Student: Which surface of Alicyclobacillus Cas2, the CRISPR-associated protein, does this minibinder cover?

Target: MKRFLISAEFHTSSTTRKKVSRLLSSLGEVYQPQESLWIVYSDCTKDEIGKRVLSVMNSQDHVIVTNIGGVYYSGCDKDFNKYLTQHVNQH

Starting binder: EAFPGYSPFAVLPLKDKKGKPQVLILFRRDDGKKDDDDPDNTLAVIMPKKDYKPGQKYTKKQFGYTDLN

Modelled complex:
């Protein structure tokens, strides 16, 4: 199981973000700490994730996909680290 | 001090869940190209956009950290 950070910029439609979220959820376990930031656990390769995400994006939209081990943060919500881990499913 | 052994390669706009602007800075380990799947090859830093200055040096003390391993 590999771990990925996906960051996107959407320039056209708010529905594209939902398409990306649904696509990523089909590839593995997904956490979404920000509106256009996802952490994905998947057996896919980085290139496979990139190709699939681009397939649902408009030509003006941008995406970065990278392997990731951890996140440094400042000025974030107190619960931000919960959004990066499996704790998203807790109330 | 900067993140030793890492160099920035991307600065990306974000918004938090309340709509406030942030930036995502991605750092790549200087010798990390030999294994793209190594989780230590890339560091992510998230901060408010108002705190970001191009070329600014950072220290780990400025940030909280979440280990995803």
């Amino acid at each position: 199981m590999k771990r990925f950070l996906i960051s996107a910029e959407f320039h056209t439609s708010s529905t594209t973000r939902k398409k990306v979220s649904r696509l990523l959820s089909s590839l593995g376990e997904v956490y979404q700490p920000q509106e256009s930031l996802w952490i994905v656990y998947s057996d896919c390769t980085k290139d496979e994730i990139g190709k699939r995400v681009l397939s649902v994006m408009n030509s003006q939209d941008h995406v970065i996909v990278t392997n990731i081990g951890g996140v440094y943060y400042s000025g974030c919500d107190k619960d931000f680290n919960k959004y990066l881990t499996q704790h998203v499913n807790q109330h | 001090e900067a993140f030793p052994g890492y160099s920035p390669f991307a600065v990306l706009p974000l918004k938090d869940k309340k709509g406030k602007p942030q930036v995502l800075i991605l750092f790549r380990r200087d010798d990390g190209k030999k294994d793209d799947d190594d989780p230590d090859n890339t560091l992510a830093v998230i901060m408010p956009k108002k705190d970001y200055k191009p070329g600014q040096k950072y220290t780990k003390k400025q940030f909280g950290y979440t280990d995803l391993n």

Tutor: It covers a sheet face including the target's Leu37 and Ile64, the strand from Gly70 to Ser74, and nearby helix residues such as Phe80. Every structure and binding effect here is computed, not measured. Each design is compared with the incumbent, the best so far.

Student: What does Leu12→Ile do in the binder?

Tutor: The modelled interaction is essentially unchanged. Either isomer rests against the target's Ile64, and isoleucine also reaches Ser7, to no evident benefit. Leucine stays.

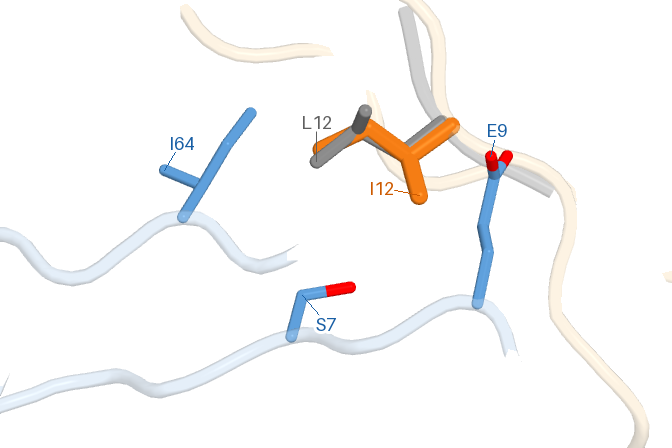
Leu12→Ile near target Ser7, Glu9 and Ile64, with the old side chain gray, the new orange and the target blue. Here and below, any dashes link polar atoms that lie close in one sampled model; only those that persist from model to model count as bonds in the text.

Student: And Leu14→Thr/Leu26→Arg?

Tutor: The modelled interaction gets much weaker. Thr14 hydrogen-bonds to the target's Gln34 but gives up leucine's contact with Leu37. Arg26 keeps touching target Ile64 and bonds to Thr66, which loses its bond to binder Thr42. Putting a charge beside hydrophobic Ile64 may be costly, but neither substitution is isolated.

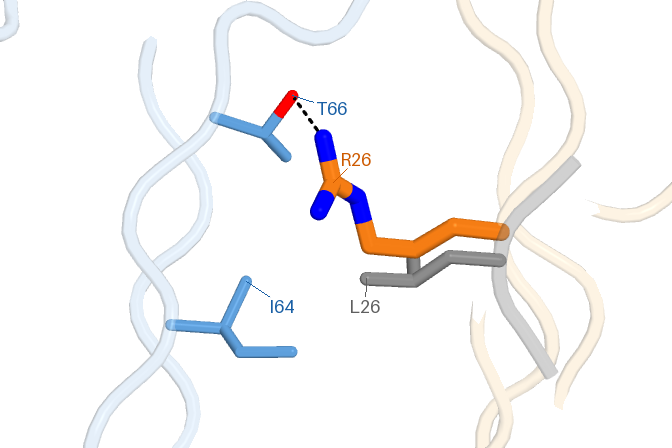
Leu26→Arg with target Ile64 and Thr66.

Student: What about Phe63→Ile?

Tutor: That makes the modelled interaction far weaker. This loop phenylalanine spans the target's Tyr72, Tyr73 and Ser74, whereas isoleucine misses Tyr73. A flat ring probably fits this aromatic stretch better than a branched chain.

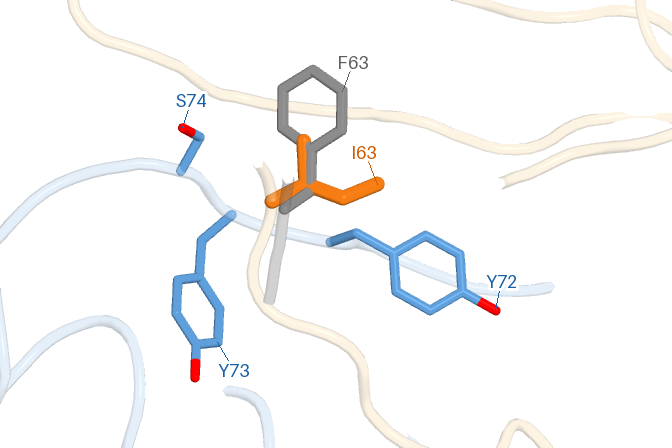
Phe63→Ile with target Tyr72, Tyr73 and Ser74.

Student: How does Leu14→Gln/Lys17→Leu/Gln22→Lys/Tyr65→Phe fare?

Tutor: The modelled interaction holds level, so the incumbent stays. Gln14 trades greasy contacts for hydrogen bonds to target Ser7 and Gln34. Leu17 lies along target Pro33 to Glu35 without lysine's bond to the Gln32 backbone. Lys22 loses the bond to target Gln34, and Phe65 keeps Tyr72 but leaves Gly70 and Val71. Gains and losses may cancel.

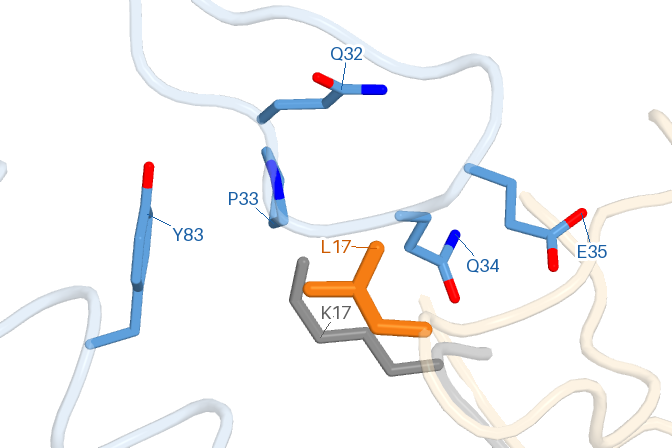
Lys17→Leu with target Gln32 through Glu35 and Tyr83.

Student: And Gln22→Lys/Ala44→Met?

Tutor: Here the modelled interaction gets weaker. Lys22 bonds to the target's Gly75 backbone instead of Gln34. Met44 keeps alanine's contacts with target Ile68, Val71 and Tyr72 and adds Leu5. Crowding or the lost Gln34 bond could be responsible.

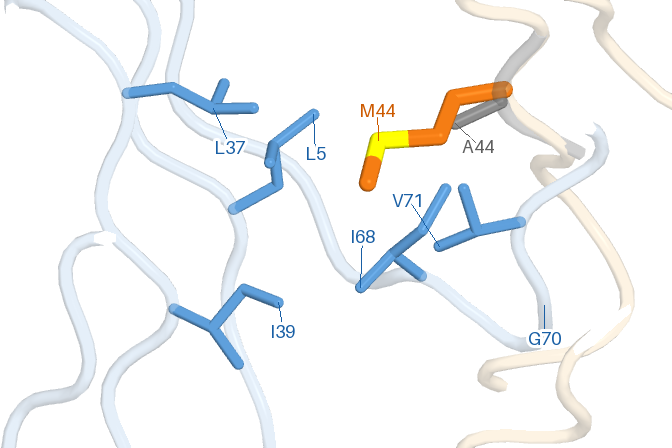
Ala44→Met among target Leu5, Leu37, Ile39, Ile68, Gly70 and Val71.

Student: What happens with Ile46→Ala?

Tutor: The modelled interaction weakens sharply. Alanine preserves this strand's backbone bonds to target Tyr72 and Ser74 and still touches Phe80, but no longer reaches Val71. Isoleucine's bulk probably fills a hydrophobic hollow that a methyl group leaves open.

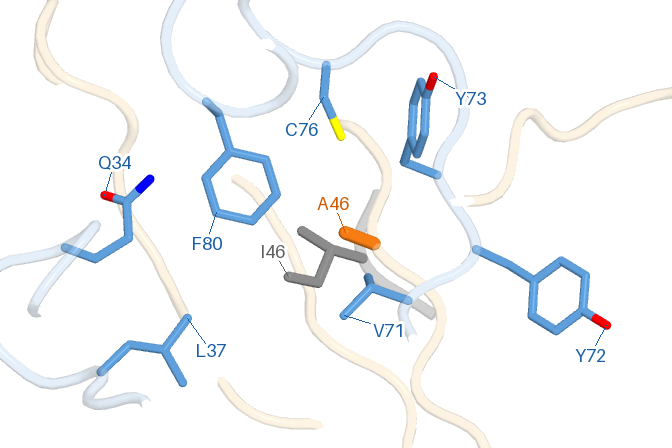
Ile46→Ala near target Gln34, Leu37, Val71, Tyr73 and Phe80.

Student: What about Leu43→Val/Gly64→His?

Tutor: The modelled interaction gets stronger, making this design the incumbent. Valine touches the target's Tyr72 as leucine does. His64 keeps glycine's backbone bond to target Tyr73 and lays a ring against that residue. The added contact is a plausible cause, though both newcomers also suit strands better, and their effects cannot be separated.

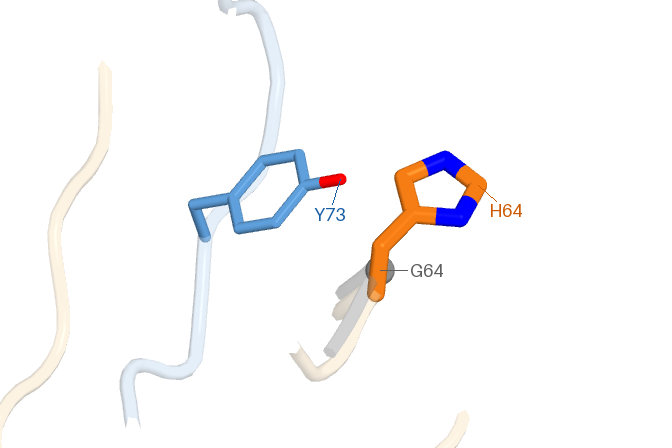
Gly64→His with target Tyr73.

Student: And His64→Pro?

Tutor: A much weaker modelled interaction results. Both the backbone bond and the side-chain contact with target Tyr73 disappear. Proline lacks an amide hydrogen and restricts the backbone, so it likely disrupts strand pairing.

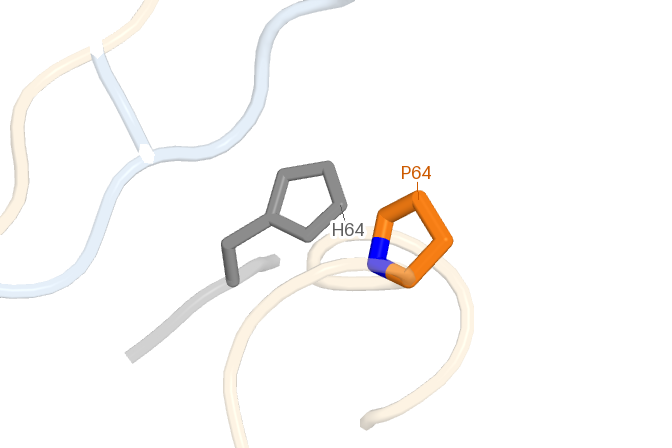
His64→Pro, with the old binder laid onto the new pose and no target residue close enough to draw.

Student: What does Leu14→Gln do alone?

Tutor: It strengthens the modelled interaction and joins the incumbent. Leucine leans on target Gln34 and Leu37; glutamine keeps Leu37 and hydrogen-bonds to Ser7 and the Ser36 backbone. Binder Lys15 also gains a backbone bond to target Glu35. A long, neutral amide seems suited to this partly polar spot.

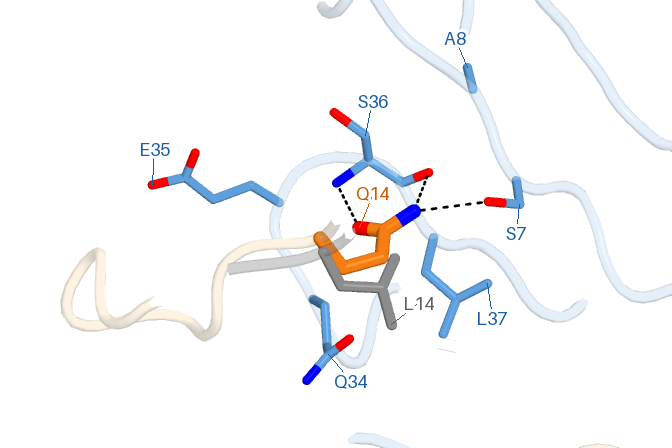
Leu14→Gln with target Ser7, Ala8 and Gln34 through Leu37.

Student: How about Lys20→Arg?

Tutor: The modelled interaction stays about the same, and lysine is retained. Arginine forms a salt bridge with target Asp77 where lysine has no lasting contact. Such pairs often add little when water competes for both charges.

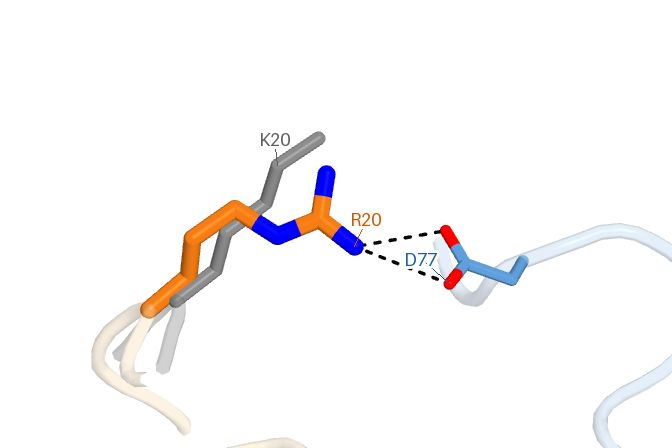
Lys20→Arg with target Asp77.

Student: And Thr66→Tyr?

Tutor: The modelled interaction gets weaker. Tyrosine keeps threonine's contacts with target Val71, Asn81 and Leu84, and adds Tyr73, Thr85 and Asn89. However, binder His64 stops resting against Tyr73, so the new ring may displace a useful neighbour.

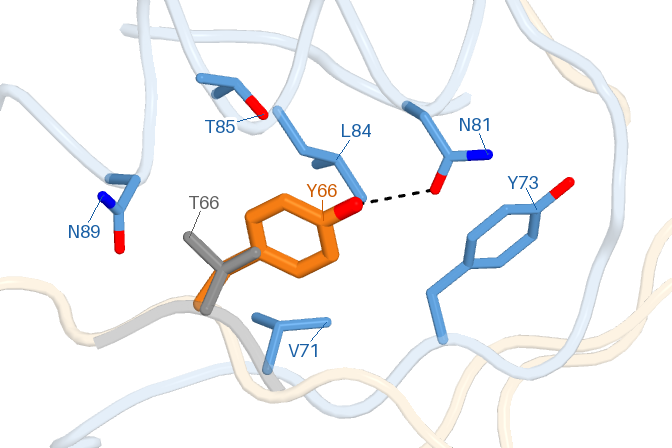
Thr66→Tyr with target Val71, Tyr73, Asn81, Leu84, Thr85 and Asn89.

Student: What about Phe63→Trp?

Tutor: This weakens the modelled interaction. Tryptophan meets the same target residues, Tyr72 through Ser74, so the contacts offer no clear explanation. With isoleucine also weaker, phenylalanine's size and shape may both matter.

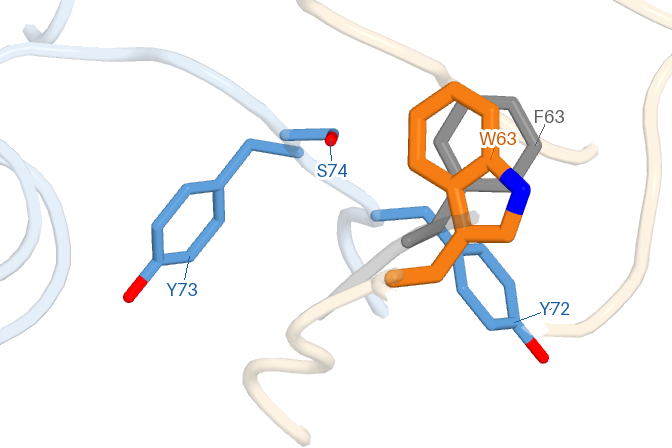
Phe63→Trp with target Tyr72, Tyr73 and Ser74.

Student: And Asp37→Glu/Ala44→Ile?

Tutor: The modelled interaction comes out weaker. Glu37 keeps the salt bridge to target Lys2 but leaves Asn67. Ile44 adds target Leu5, Val71 and a Gly70 backbone bond, while binder Pro39 and Thr42 lose touch with Ile68. As with methionine, extra bulk at 44 may crowd its neighbours, though neither design isolates it.

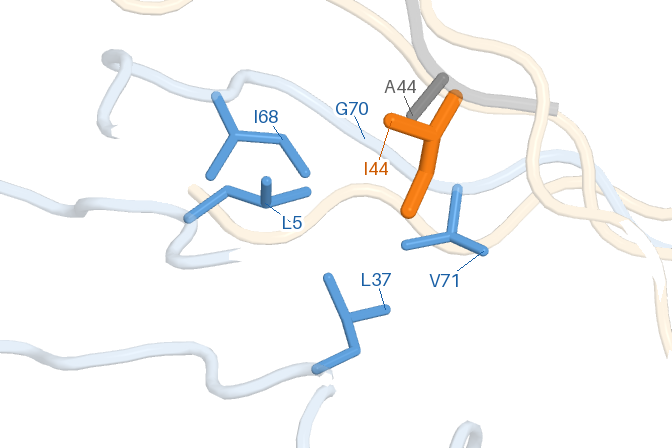
Ala44→Ile among target Leu5, Leu37, Ile68, Gly70 and Val71.

Student: What comes of Gln14→Glu/Leu68→Ala?

Tutor: The modelled interaction gets far weaker. Glu14 still bonds to target Ser7 but not to the Ser36 backbone, perhaps because a carboxylate cannot donate a hydrogen bond. Leu68 sits against target Ile39, Gly69 and Gly70, with backbone bonds to Tyr41 and Gly69; alanine abandons these and touches Asn89. Either loss could account for the decline.

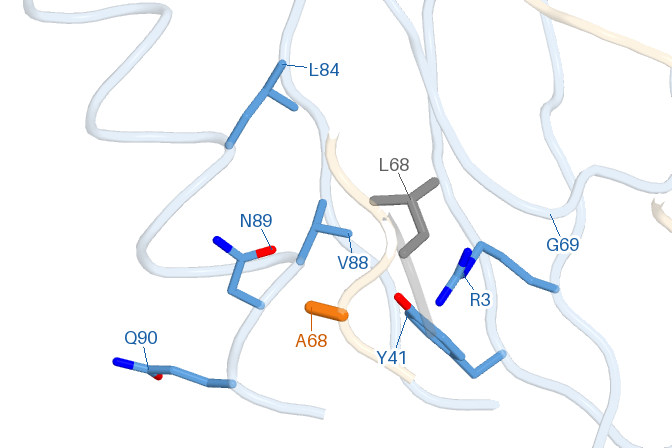
Leu68→Ala near target Arg3, Tyr41, Gly69, Leu84 and Asn89.

Student: How does Lys17→Leu/Gln22→Arg/Gly32→Pro/Lys61→Glu fare?

Tutor: The modelled interaction gets stronger, and all four substitutions enter the incumbent. Leu17 gives up the target's Gln32 backbone bond and nestles against Pro33, Gln34 and Tyr83. Arg22 keeps the bond to target Gln34 and extends to Cys76 and Phe80. Positions 32 and 61 make no stable target contact before or after, though they could affect the binder's loops or charge. No substitution earns individual credit.

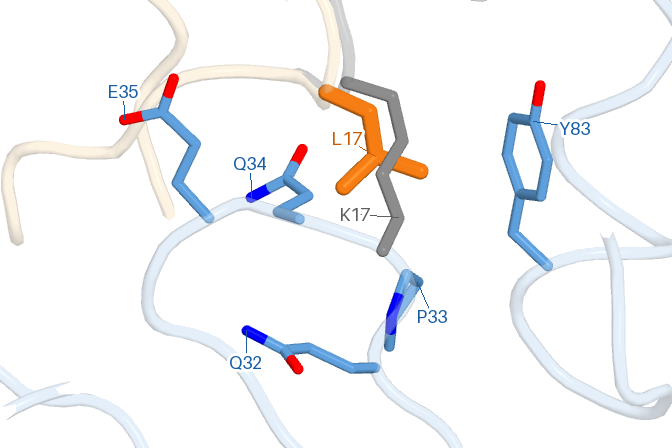
Lys17→Leu beside target Gln32, Pro33, Gln34, Glu35 and Tyr83.

Student: And Phe3→Tyr/Leu24→Tyr/Pro39→Leu/Pro48→Val?

Tutor: The modelled interaction becomes much weaker. Tyr3 only grazes target Tyr72, where phenylalanine sits snugly. Tyr24, replacing a leucine with little contact, reaches target Leu37 and bonds to Gln34, which loses its bond to binder Gln14. Leu39 shifts from target Ile68 to Arg3 and Gly69, while Val48 keeps Gly75. Crowding around Gln34 or loss of proline rigidity might contribute.

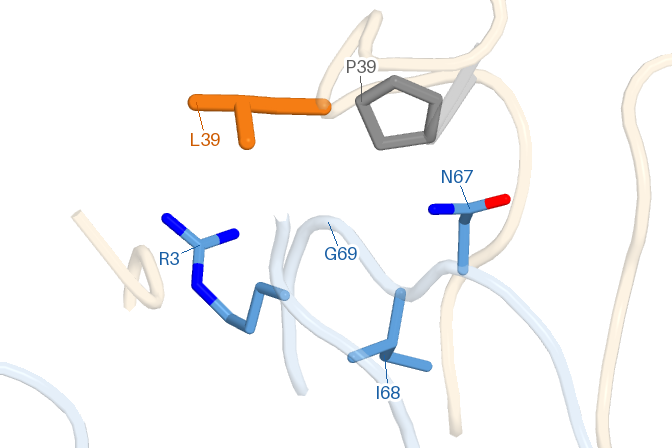
Pro39→Leu with target Arg3, Asn67, Ile68 and Gly69.

Student: Which design is best overall?

Tutor: The one carrying Leu14→Gln/Lys17→Leu/Gln22→Arg/Gly32→Pro/Leu43→Val/Lys61→Glu/Gly64→His. Its modelled interaction is far stronger than the starting design's, and its interface is confidently predicted.

Best binder: EAFPGYSPFAVLPQKDLKGKPRVLILFRRDDPKKDDDDPDNTVAVIMPKKDYKPGQKYTKEQFHYTDLN

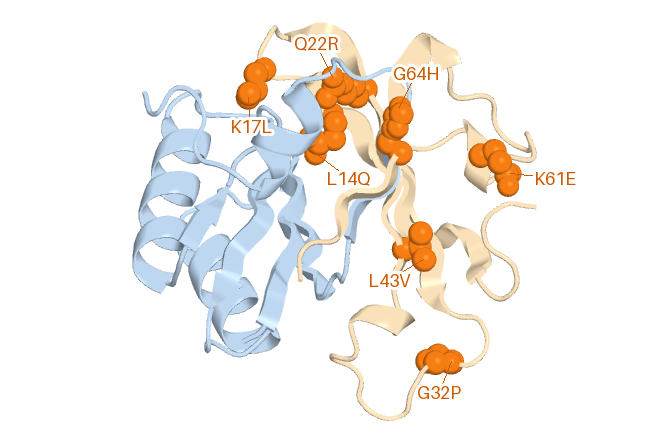
The whole final complex, target pale blue and binder pale orange, with side chains that differ from the start as orange spheres.

Student: So what does this target want from a binder?

Tutor: The predictions favor backbone pairing with the target's Val71 to Ser74 through binder positions 44, 46, 64 and 66. Around that, they favor hydrophobic bulk at 46, phenylalanine at 63, compact threonine at 66, and a neutral amide at 14 facing target Ser7 and Ser36.

Designs with combined substitutions give more tentative support to alanine at 44, valine at 43, histidine at 64, arginine at 22 and leucines at 17, 26 and 68. The predictions argue against proline at 64, shrinking 46, and larger rings at 63 or 66. Extra contacts that disturb existing ones are also best avoided.